# Nanobody design against a Bacteroides cellulosilyticus peptidase S24/S26A/S26B/S26C domain-containing protein

Target sequence: MAGAFSGDQVVLDYECERFVVPTFKGAEFLISVKGSSMYPKYNSGDIVACKRIPLQDIYFQWNKVYVLDTDQGALIKRVKPGSDKNHILIVSDNTNYDPFELPLSRIYNVALVIGVIRLE

Starting nanobody (VHH), numbered sequentially along the chain: EVQLQASGGGLVQAGGSLRLSCAASRSLSSFRTLGWYRQAPGKQRELVASILSDGSTNYPDSVKGRFAISRDNAENTVYLQMNSLKPEDTAVYYCNTKTFFLQEFWGQGTQVTVSS

Folding the sequences together gives this model.
């Protein structure tokens, strides 16, 4: 399940569902996790609550999980310091996936993952 | 910025077929929703096909069974196959994308004209 989230606003996409999420103050939208690269932290099908981070003055909280909008697709990954100030290290919590560096210039949008919804 | 280049419009006889193409300047994996809309003179723009990142598709009843949306991730291209065309399908057709960050992008239109 994916869709825009707001406690009091209609999202830009008329196809999106509106959800009330009282415990996720500051969350702006929800994204479904697809794939296994963040296992065991996240399972495929988990819903992550996201807060946009302005790219202009971005200051990554290292070792946190972010959603990154890139020219090669959207990623949900742990972010660590890169080799220099223009790169970040992209880390999958599933150790079967190798880390790689990503230039900041390839990132269009960033959101911090601040919560997860998992159905049992 | 996302650039969307729509093509494939033209003049066709009723009952005929056309395939529209929309080339994107980013990987299609960046988008949650890909779609085609149309607008006839004096009418509001309406959805004619959408495909979500999970592959599910949606069509209004007016085109269901006649139109098919598809994508080719290797070519970064979205298609609309239009079969059994009717004069009421005459419109400018626009491709549209929405990112997972709810940003929306539109292509320029391509004219489809179906003669009786």
């Amino acid at each position: 399940m994916a869709g825009a989230f707001s406690g009091d606003q209609v999202v830009l996409d008329y196809e999106c569902e509106r959800f009330v999420v009282p415990t996720f103050k500051g969350a702006e939208f929800l994204i479904s996790v697809k794939g296994s690269s963040m296992y065991p932290k996240y399972n495929s099908g988990d819903i992550v609550a996201c807060k946009r981070i302005p790219l202009q003055d971005i200051y990554f909280q290292w070792n946190k999980v972010y959603v990154l909008d890139t020219d090669q697709g959207a990623l949900i990954k742990r972010v660590k310091p890169g080799s220099d100030k223009n790169h970040i290290l992209i880390v999958s919590d599933n150790t079967n996936y190798d880390p790689f560096e990503l230039p900041l210039s390839r990132i269009y949008n960033v959101a911090l993952v601040i919560g997860v919804i998992r159905l049992e | 910025e996302v650039q969307l280049q729509a093509s494939g419009g033209g003049l066709v006889q009723a009952g005929g077929s056309l395939r529209l193409s929309c080339a994107a300047s980013r990987s299609l994996s960046s988008f949650r929703t890909l779609g085609w809309y149309r607008q006839a003179p004096g009418k509001q723009r309406e959805l004619v096909a959408s495909i979500l990142s999970d592959g599910s598709t949606n069509y209004p009843d007016s085109v269901k069974g006649r139109f098919a949306i598809s994508r080719d991730n290797a070519e970064n291209t979205v298609y609309l196959q239009m079969n059994s065309l009717k004069p009421e399908d005459t419109a400018v057709y626009y491709c549209n994308t929405k990112t997972f960050f709810l940003q929306e992008f539109w292509g320029q239109g391509t004219q489809v004209t179906v003669s009786s």

All structures and binding effects described here are computed predictions, not measurements.

## R32K + T99D

Changing the binder's Arg32 in CDR1 and Thr99 in CDR3 is predicted to impair binding. Neither the starting design nor this mutant docks convincingly, so no contacts explain the difference. The starting design remains the incumbent, the best design so far.

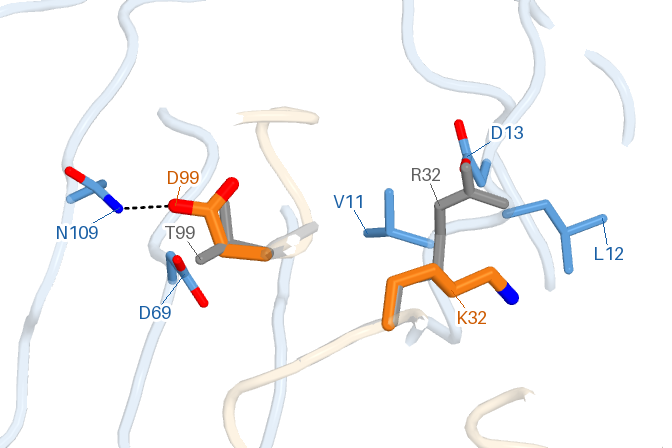
R32K + T99D near target Asp13, Asp69 and Asn109, with the old binder overlaid on the new pose (old side chains gray, new ones orange, target residues blue). These views use one predicted model apiece and draw its polar contacts as dashes; the description keeps to bonds found in a majority of the models.

## R32N + Q103R

This mutant, which moves a positive charge from CDR1 to CDR3, also comes out behind in the prediction. Its placement on the target is again too uncertain to interpret, and both changes are dropped.

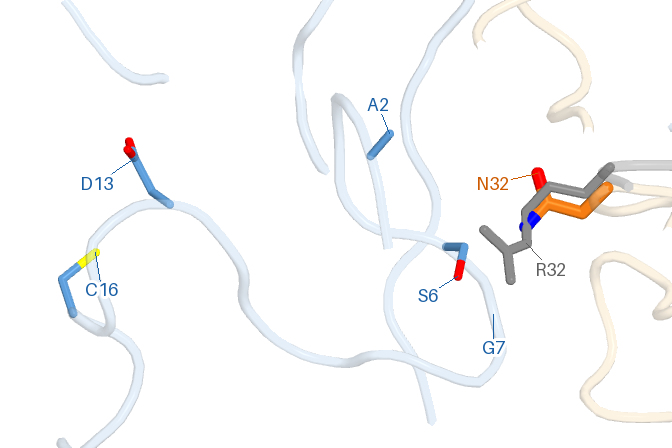
R32N near target Ser6, Asp13 and Cys16.

## F100W + F101W

Replacing two CDR3 phenylalanines with tryptophan is predicted to stabilize the complex, and the mutant becomes the incumbent. A well-defined pose now appears. The binder's Trp100 lies against target Phe29 and Ile31, and its backbone hydrogen-bonds to target Arg52. Trp101 nestles among target Phe29, Arg52, Val67, Asp69, Asn109, Val110 and Ala111, hydrogen-bonding to the Val110 backbone.

Tryptophan offers a larger ring system and an NH donor that phenylalanine lacks, which plausibly suits these strands. The gain belongs to the pair.

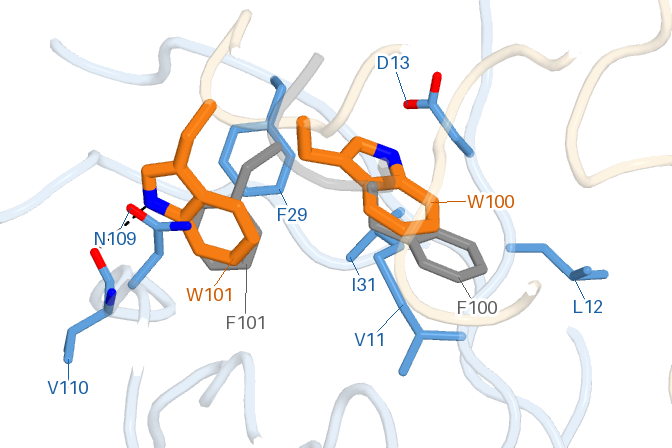
F100W + F101W with target Phe29, Ile31, Asn109 and Val110.

## R32F

Predicted binding is essentially unchanged with phenylalanine at CDR1 position 32. The binder's Arg32 rests against target Asp13, whereas Phe32 finds no lasting partner and the pose shifts. The arginine contact therefore seems dispensable. The incumbent stays.

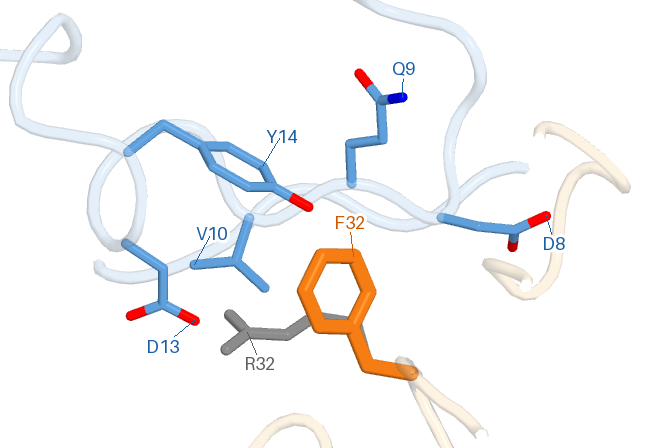
R32F near target Asp13 and Tyr14, with the old binder overlaid on the new pose.

## R26L

Leucine at CDR1 position 26 is predicted to destabilize the complex severely. The binder's Arg26 forms a salt bridge with target Asp69 and leans on Tyr108. Leucine cannot pair with a carboxylate, which may be why the mutant no longer docks reliably. Arg26 is kept.

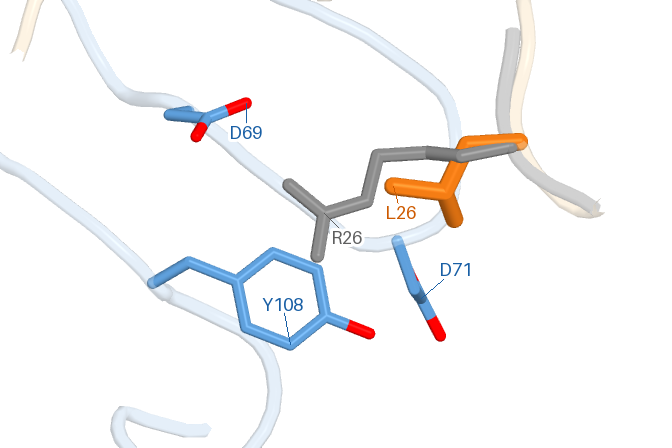
R26L overlaid on the earlier pose, beside target Asp69, Asp71 and Tyr108.

## W101E

With glutamate at CDR3 position 101, the design underperforms badly in silico and has no dependable pose. The change removes the indole that fits against target Phe29, Val67 and Ala111 and bonds to the Val110 backbone. It would also put a negative charge in a partly nonpolar site near target Asp69, probably an added cost. Trp101 stays.

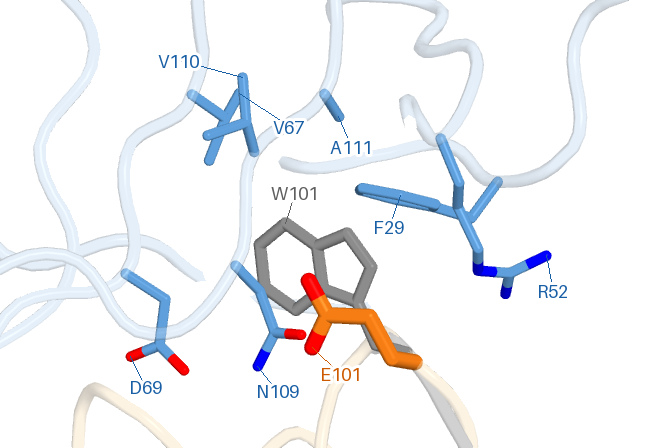
W101E overlaid on the earlier pose, among target Phe29, Val67, Asp69 and Val110.

## W100T

Predicted binding is sharply reduced by threonine at CDR3 position 100, and the docking becomes uncertain. Threonine could in principle keep the backbone hydrogen bond to target Arg52, but it is much too small to cover target Phe29 and Ile31 as Trp100 does. Lost packing is the likely cause, and the change is discarded.

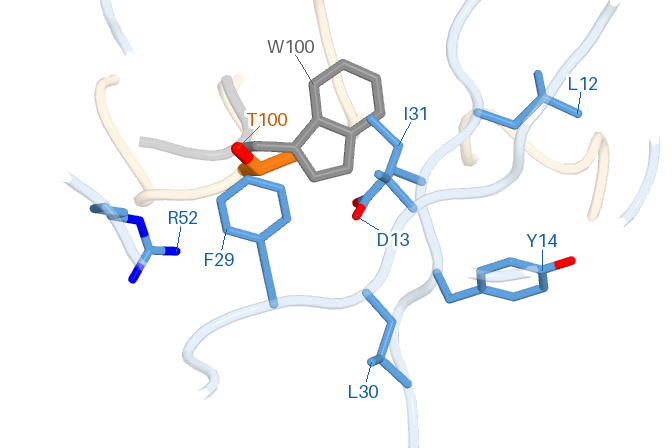
W100T overlaid on the earlier pose, near target Phe29, Ile31 and Arg52.

## S29I + R32Y

This CDR1 double mutant comes out behind in the prediction and is dropped. In the incumbent, Ser29 grazes target Gly73 and Ala74, and Arg32 meets target Asp13; the mutant has no reliable placement. Since an aromatic residue is tolerated in R32F, crowding by the branched isoleucine is a reasonable suspicion, though neither change is isolated.

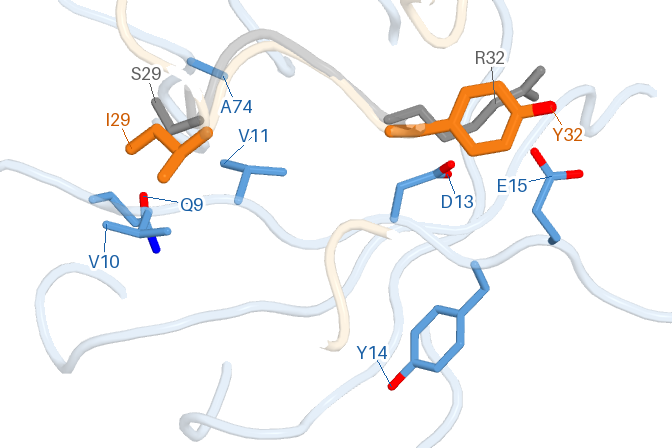
S29I + R32Y overlaid on the earlier pose, near target Asp13, Glu15 and Ala74.

## R26Q + R32K

Together, these CDR1 changes are predicted to impair binding heavily, and the incumbent stands. No clear pose survives. Lysine keeps the charge at binder position 32, which faces target Asp13, but neutral Gln26 cannot reproduce the salt bridge to target Asp69. Given R26L, losing Arg26 could be enough to explain the result.

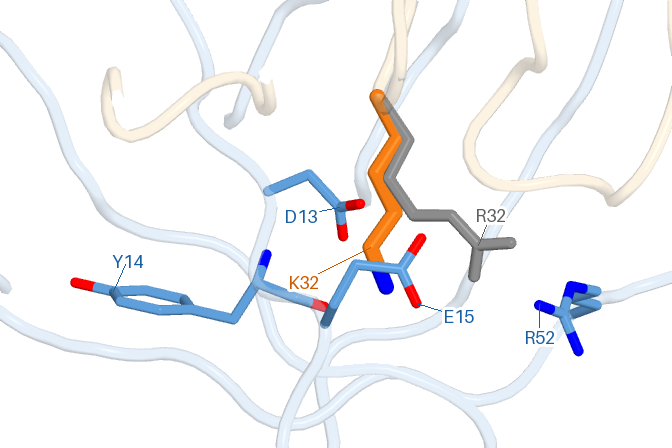
R32K overlaid on the earlier pose, near target Asp13, Tyr14 and Glu15.

## R26M

Methionine at binder position 26 falls far behind in the prediction, again without a trustworthy pose. It is long and flexible like arginine and might still reach target Tyr108, but it has no charge to offer Asp69. Shape alone appears insufficient, and Arg26 remains.

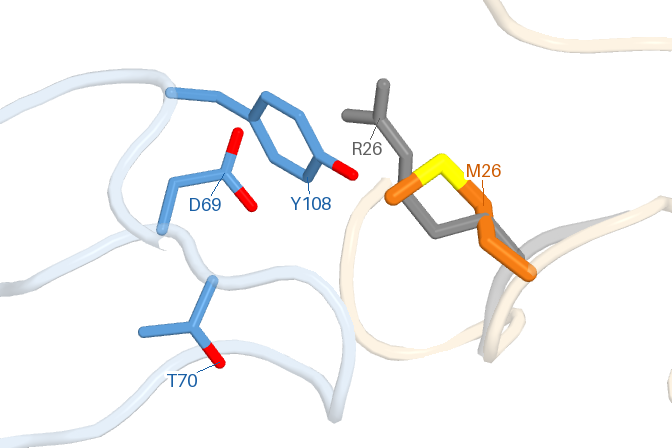
R26M overlaid on the earlier pose, beside target Asp69, Thr70 and Tyr108.

## L52Y + D54A

This CDR2 pair is predicted to improve binding and is carried forward. Before it, the binder's Leu52 only brushes target Glu15 and Asp54 has no stable partner. Now Tyr52 lies against target Glu15 and Cys16, Ala54 contacts Glu15, and the backbones of binder Ser53 and Ala54 both hydrogen-bond to that glutamate.

The larger ring adds surface, while removing the aspartate may relieve repulsion from Glu15. Their shares of the gain cannot be separated.

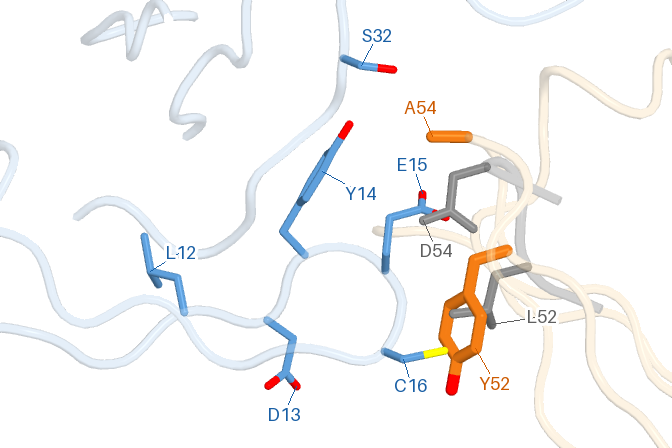
L52Y + D54A with target Tyr14, Glu15 and Cys16.

## R32K

On its own, lysine at CDR1 position 32 outperforms the incumbent in silico and is adopted. The binder's Arg32, by now hydrogen-bonded to the target's Glu15 backbone, gives way to a lysine that just skims target Asp13. These contacts do not explain the gain. Both earlier mutants containing R32K carry a second change and a different background, so their losses say little about lysine itself.

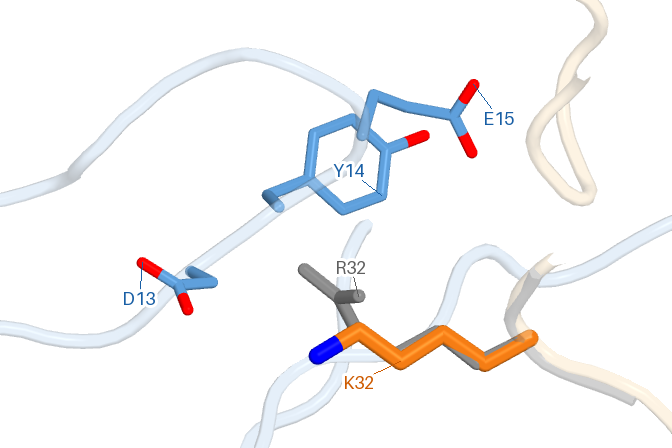
R32K with target Asp13, Tyr14 and Glu15.

## S29G

Glycine at CDR1 position 29 is predicted to stabilize the complex, giving a new incumbent. The binder's Ser29 makes only glancing contact with target Gln72, Gly73 and Ala74, whereas Gly29 forms a main-chain hydrogen bond with Ala74. Binder Ser27 gains a similar bond with target Asp71 and contacts Gln72, and Arg26 now also touches Asp71.

Removing the side chain probably lets CDR1 settle closer to this target loop, consistent with the poor showing of the Ile29 double mutant.

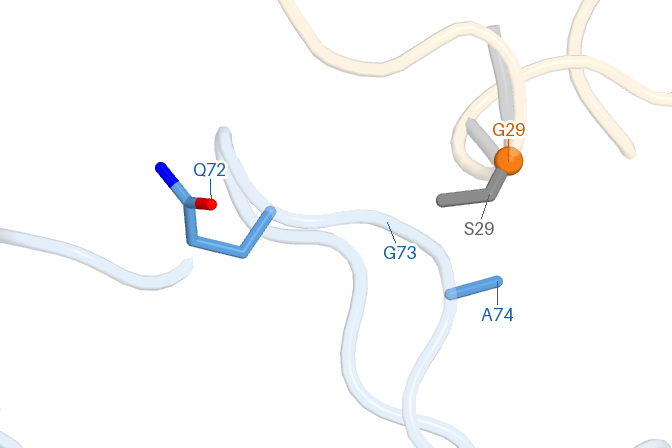
S29G with target Gln72, Gly73 and Ala74.

## Y52H

Predicted binding is greatly reduced with histidine at CDR2 position 52, so tyrosine stays. Where the binder's Tyr52 covers target Glu15 and Cys16, His52 only grazes Tyr14 and Glu15. Binder Ser53 loses its backbone bond to Glu15, Ser30 its bond to the target's Gly73 backbone, and Arg26 its contact with target Asp71. The smaller, more polar ring seems to support CDR2 poorly, with effects reaching CDR1.

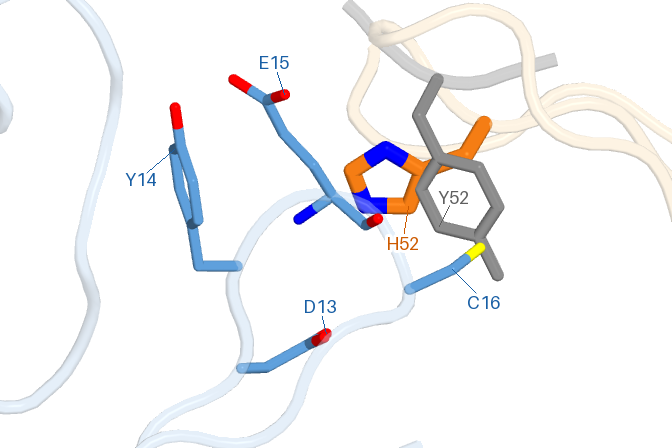
Y52H with target Tyr14, Glu15 and Cys16.

## Y52N + S56Y

Moving the CDR2 tyrosine from position 52 to 56 underperforms by a wide margin in silico, and the mutant is dropped. The binder's Asn52 still meets target Glu15, and Tyr56 takes over contact with Cys16. However, the backbone and side-chain hydrogen bonds from Ser56 to Glu15 disappear, as does the backbone bond from Ser53.

In CDR1, Ser30 gains a bond to target Asp69 but loses the one to Gly73, and Gly29 releases Ala74. Covering Cys16 apparently cannot make up for these losses, and either change could be responsible.

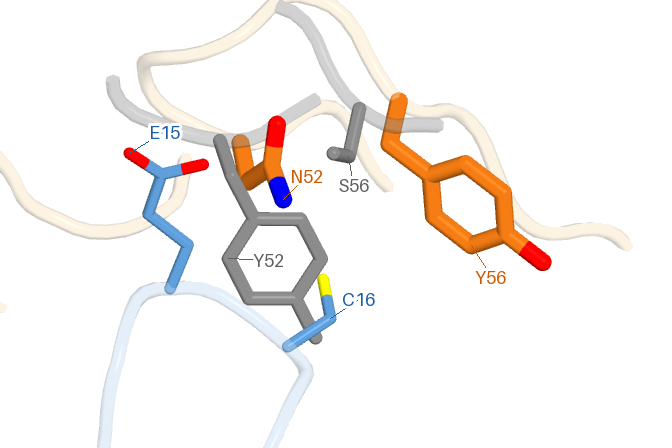
Y52N + S56Y with target Glu15 and Cys16.

## R26E + W101E

Glutamates at CDR1 position 26 and CDR3 position 101 are predicted to destabilize the complex drastically, leaving no credible pose. The binder gives up both the Arg26 salt bridge and the extensive Trp101 packing, and both new carboxylates would lie near target Asp69. W101E alone is already very damaging, so the added cost of R26E is unknown. Neither is kept.

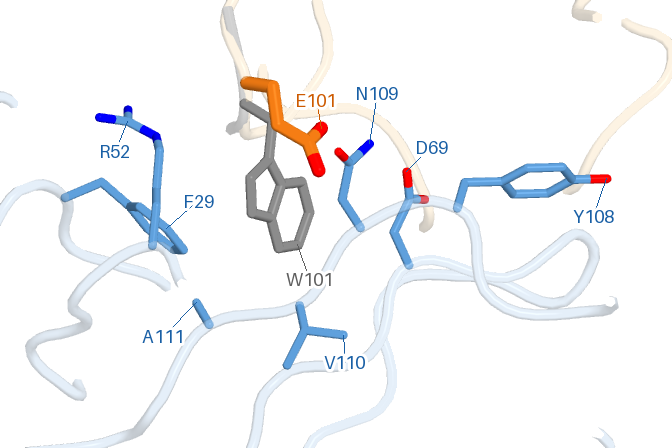
R26E + W101E overlaid on the earlier pose, showing W101E near target Phe29, Asp69 and Val110.

## A54N

Asparagine at CDR2 position 54 is predicted to impair binding, and the incumbent holds. Asn54 still touches target Glu15, but the backbones of binder residues 54, 55 and 56 no longer hydrogen-bond to it. Binder Ser53 also loses a bond to target Lys34. The larger side chain may disturb the turn that cradles the glutamate.

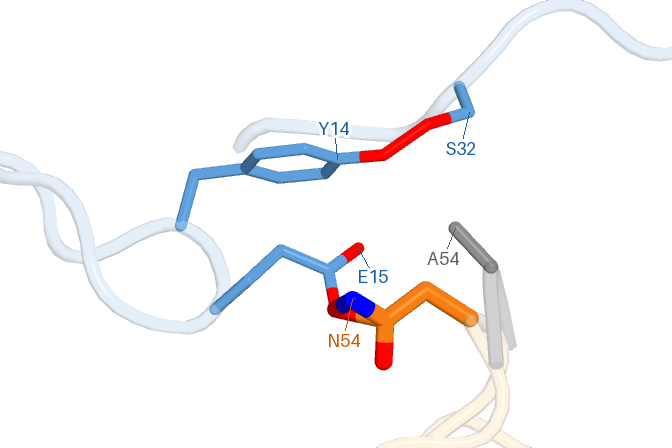
A54N with target Tyr14, Glu15 and Ser32.

## Final design

The best design combines S29G, R32K, L52Y, D54A, F100W and F101W. It comes out far ahead of the start in the prediction, with a confidently modelled interface.

Final sequence: EVQLQASGGGLVQAGGSLRLSCAASRSLGSFKTLGWYRQAPGKQRELVASIYSAGSTNYPDSVKGRFAISRDNAENTVYLQMNSLKPEDTAVYYCNTKTWWLQEFWGQGTQVTVSS

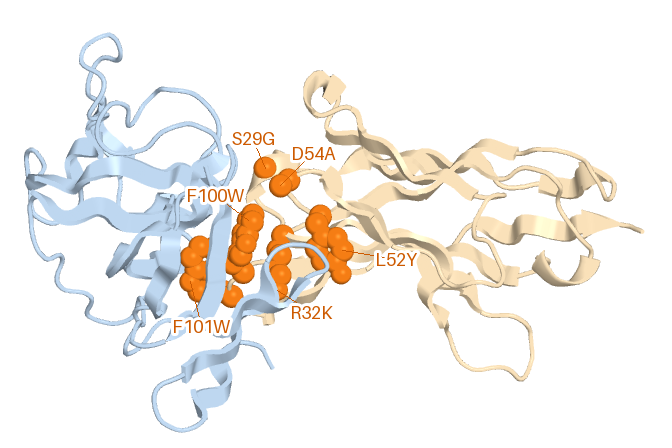
The final complex, with the target pale blue, the binder pale orange and side chains that differ from the start as orange spheres.

## What the target wants from a binder

In CDR3, the predictions favor tryptophan at both 100 and 101, covering the target strands around Phe29, Ile31, Val67 and Ala111 and hydrogen-bonding to the backbone of Leu30 and Val110. Alongside them, binder Leu102 contacts target Arg52 and Gln103 bonds to target Asn109.

In CDR1, they favor Arg26 paired with target Asp69, and Gly29, which appears to let the binder's main chain bond with target Asp71 and Ala74. Position 32 is more tolerant, with lysine preferred to arginine for reasons the contacts leave open.

In CDR2, they favor Tyr52 over target Glu15 and Cys16, with a compact Ser53–Ala54–Gly55–Ser56 turn whose backbone grips Glu15.

The predictions argue against neutral replacements for binder Arg26, threonine at 100, glutamate at 101, smaller polar residues at 52 and asparagine at 54. Bulky side chains at 29 and 56 also look unfavorable, though that evidence comes only from double mutants.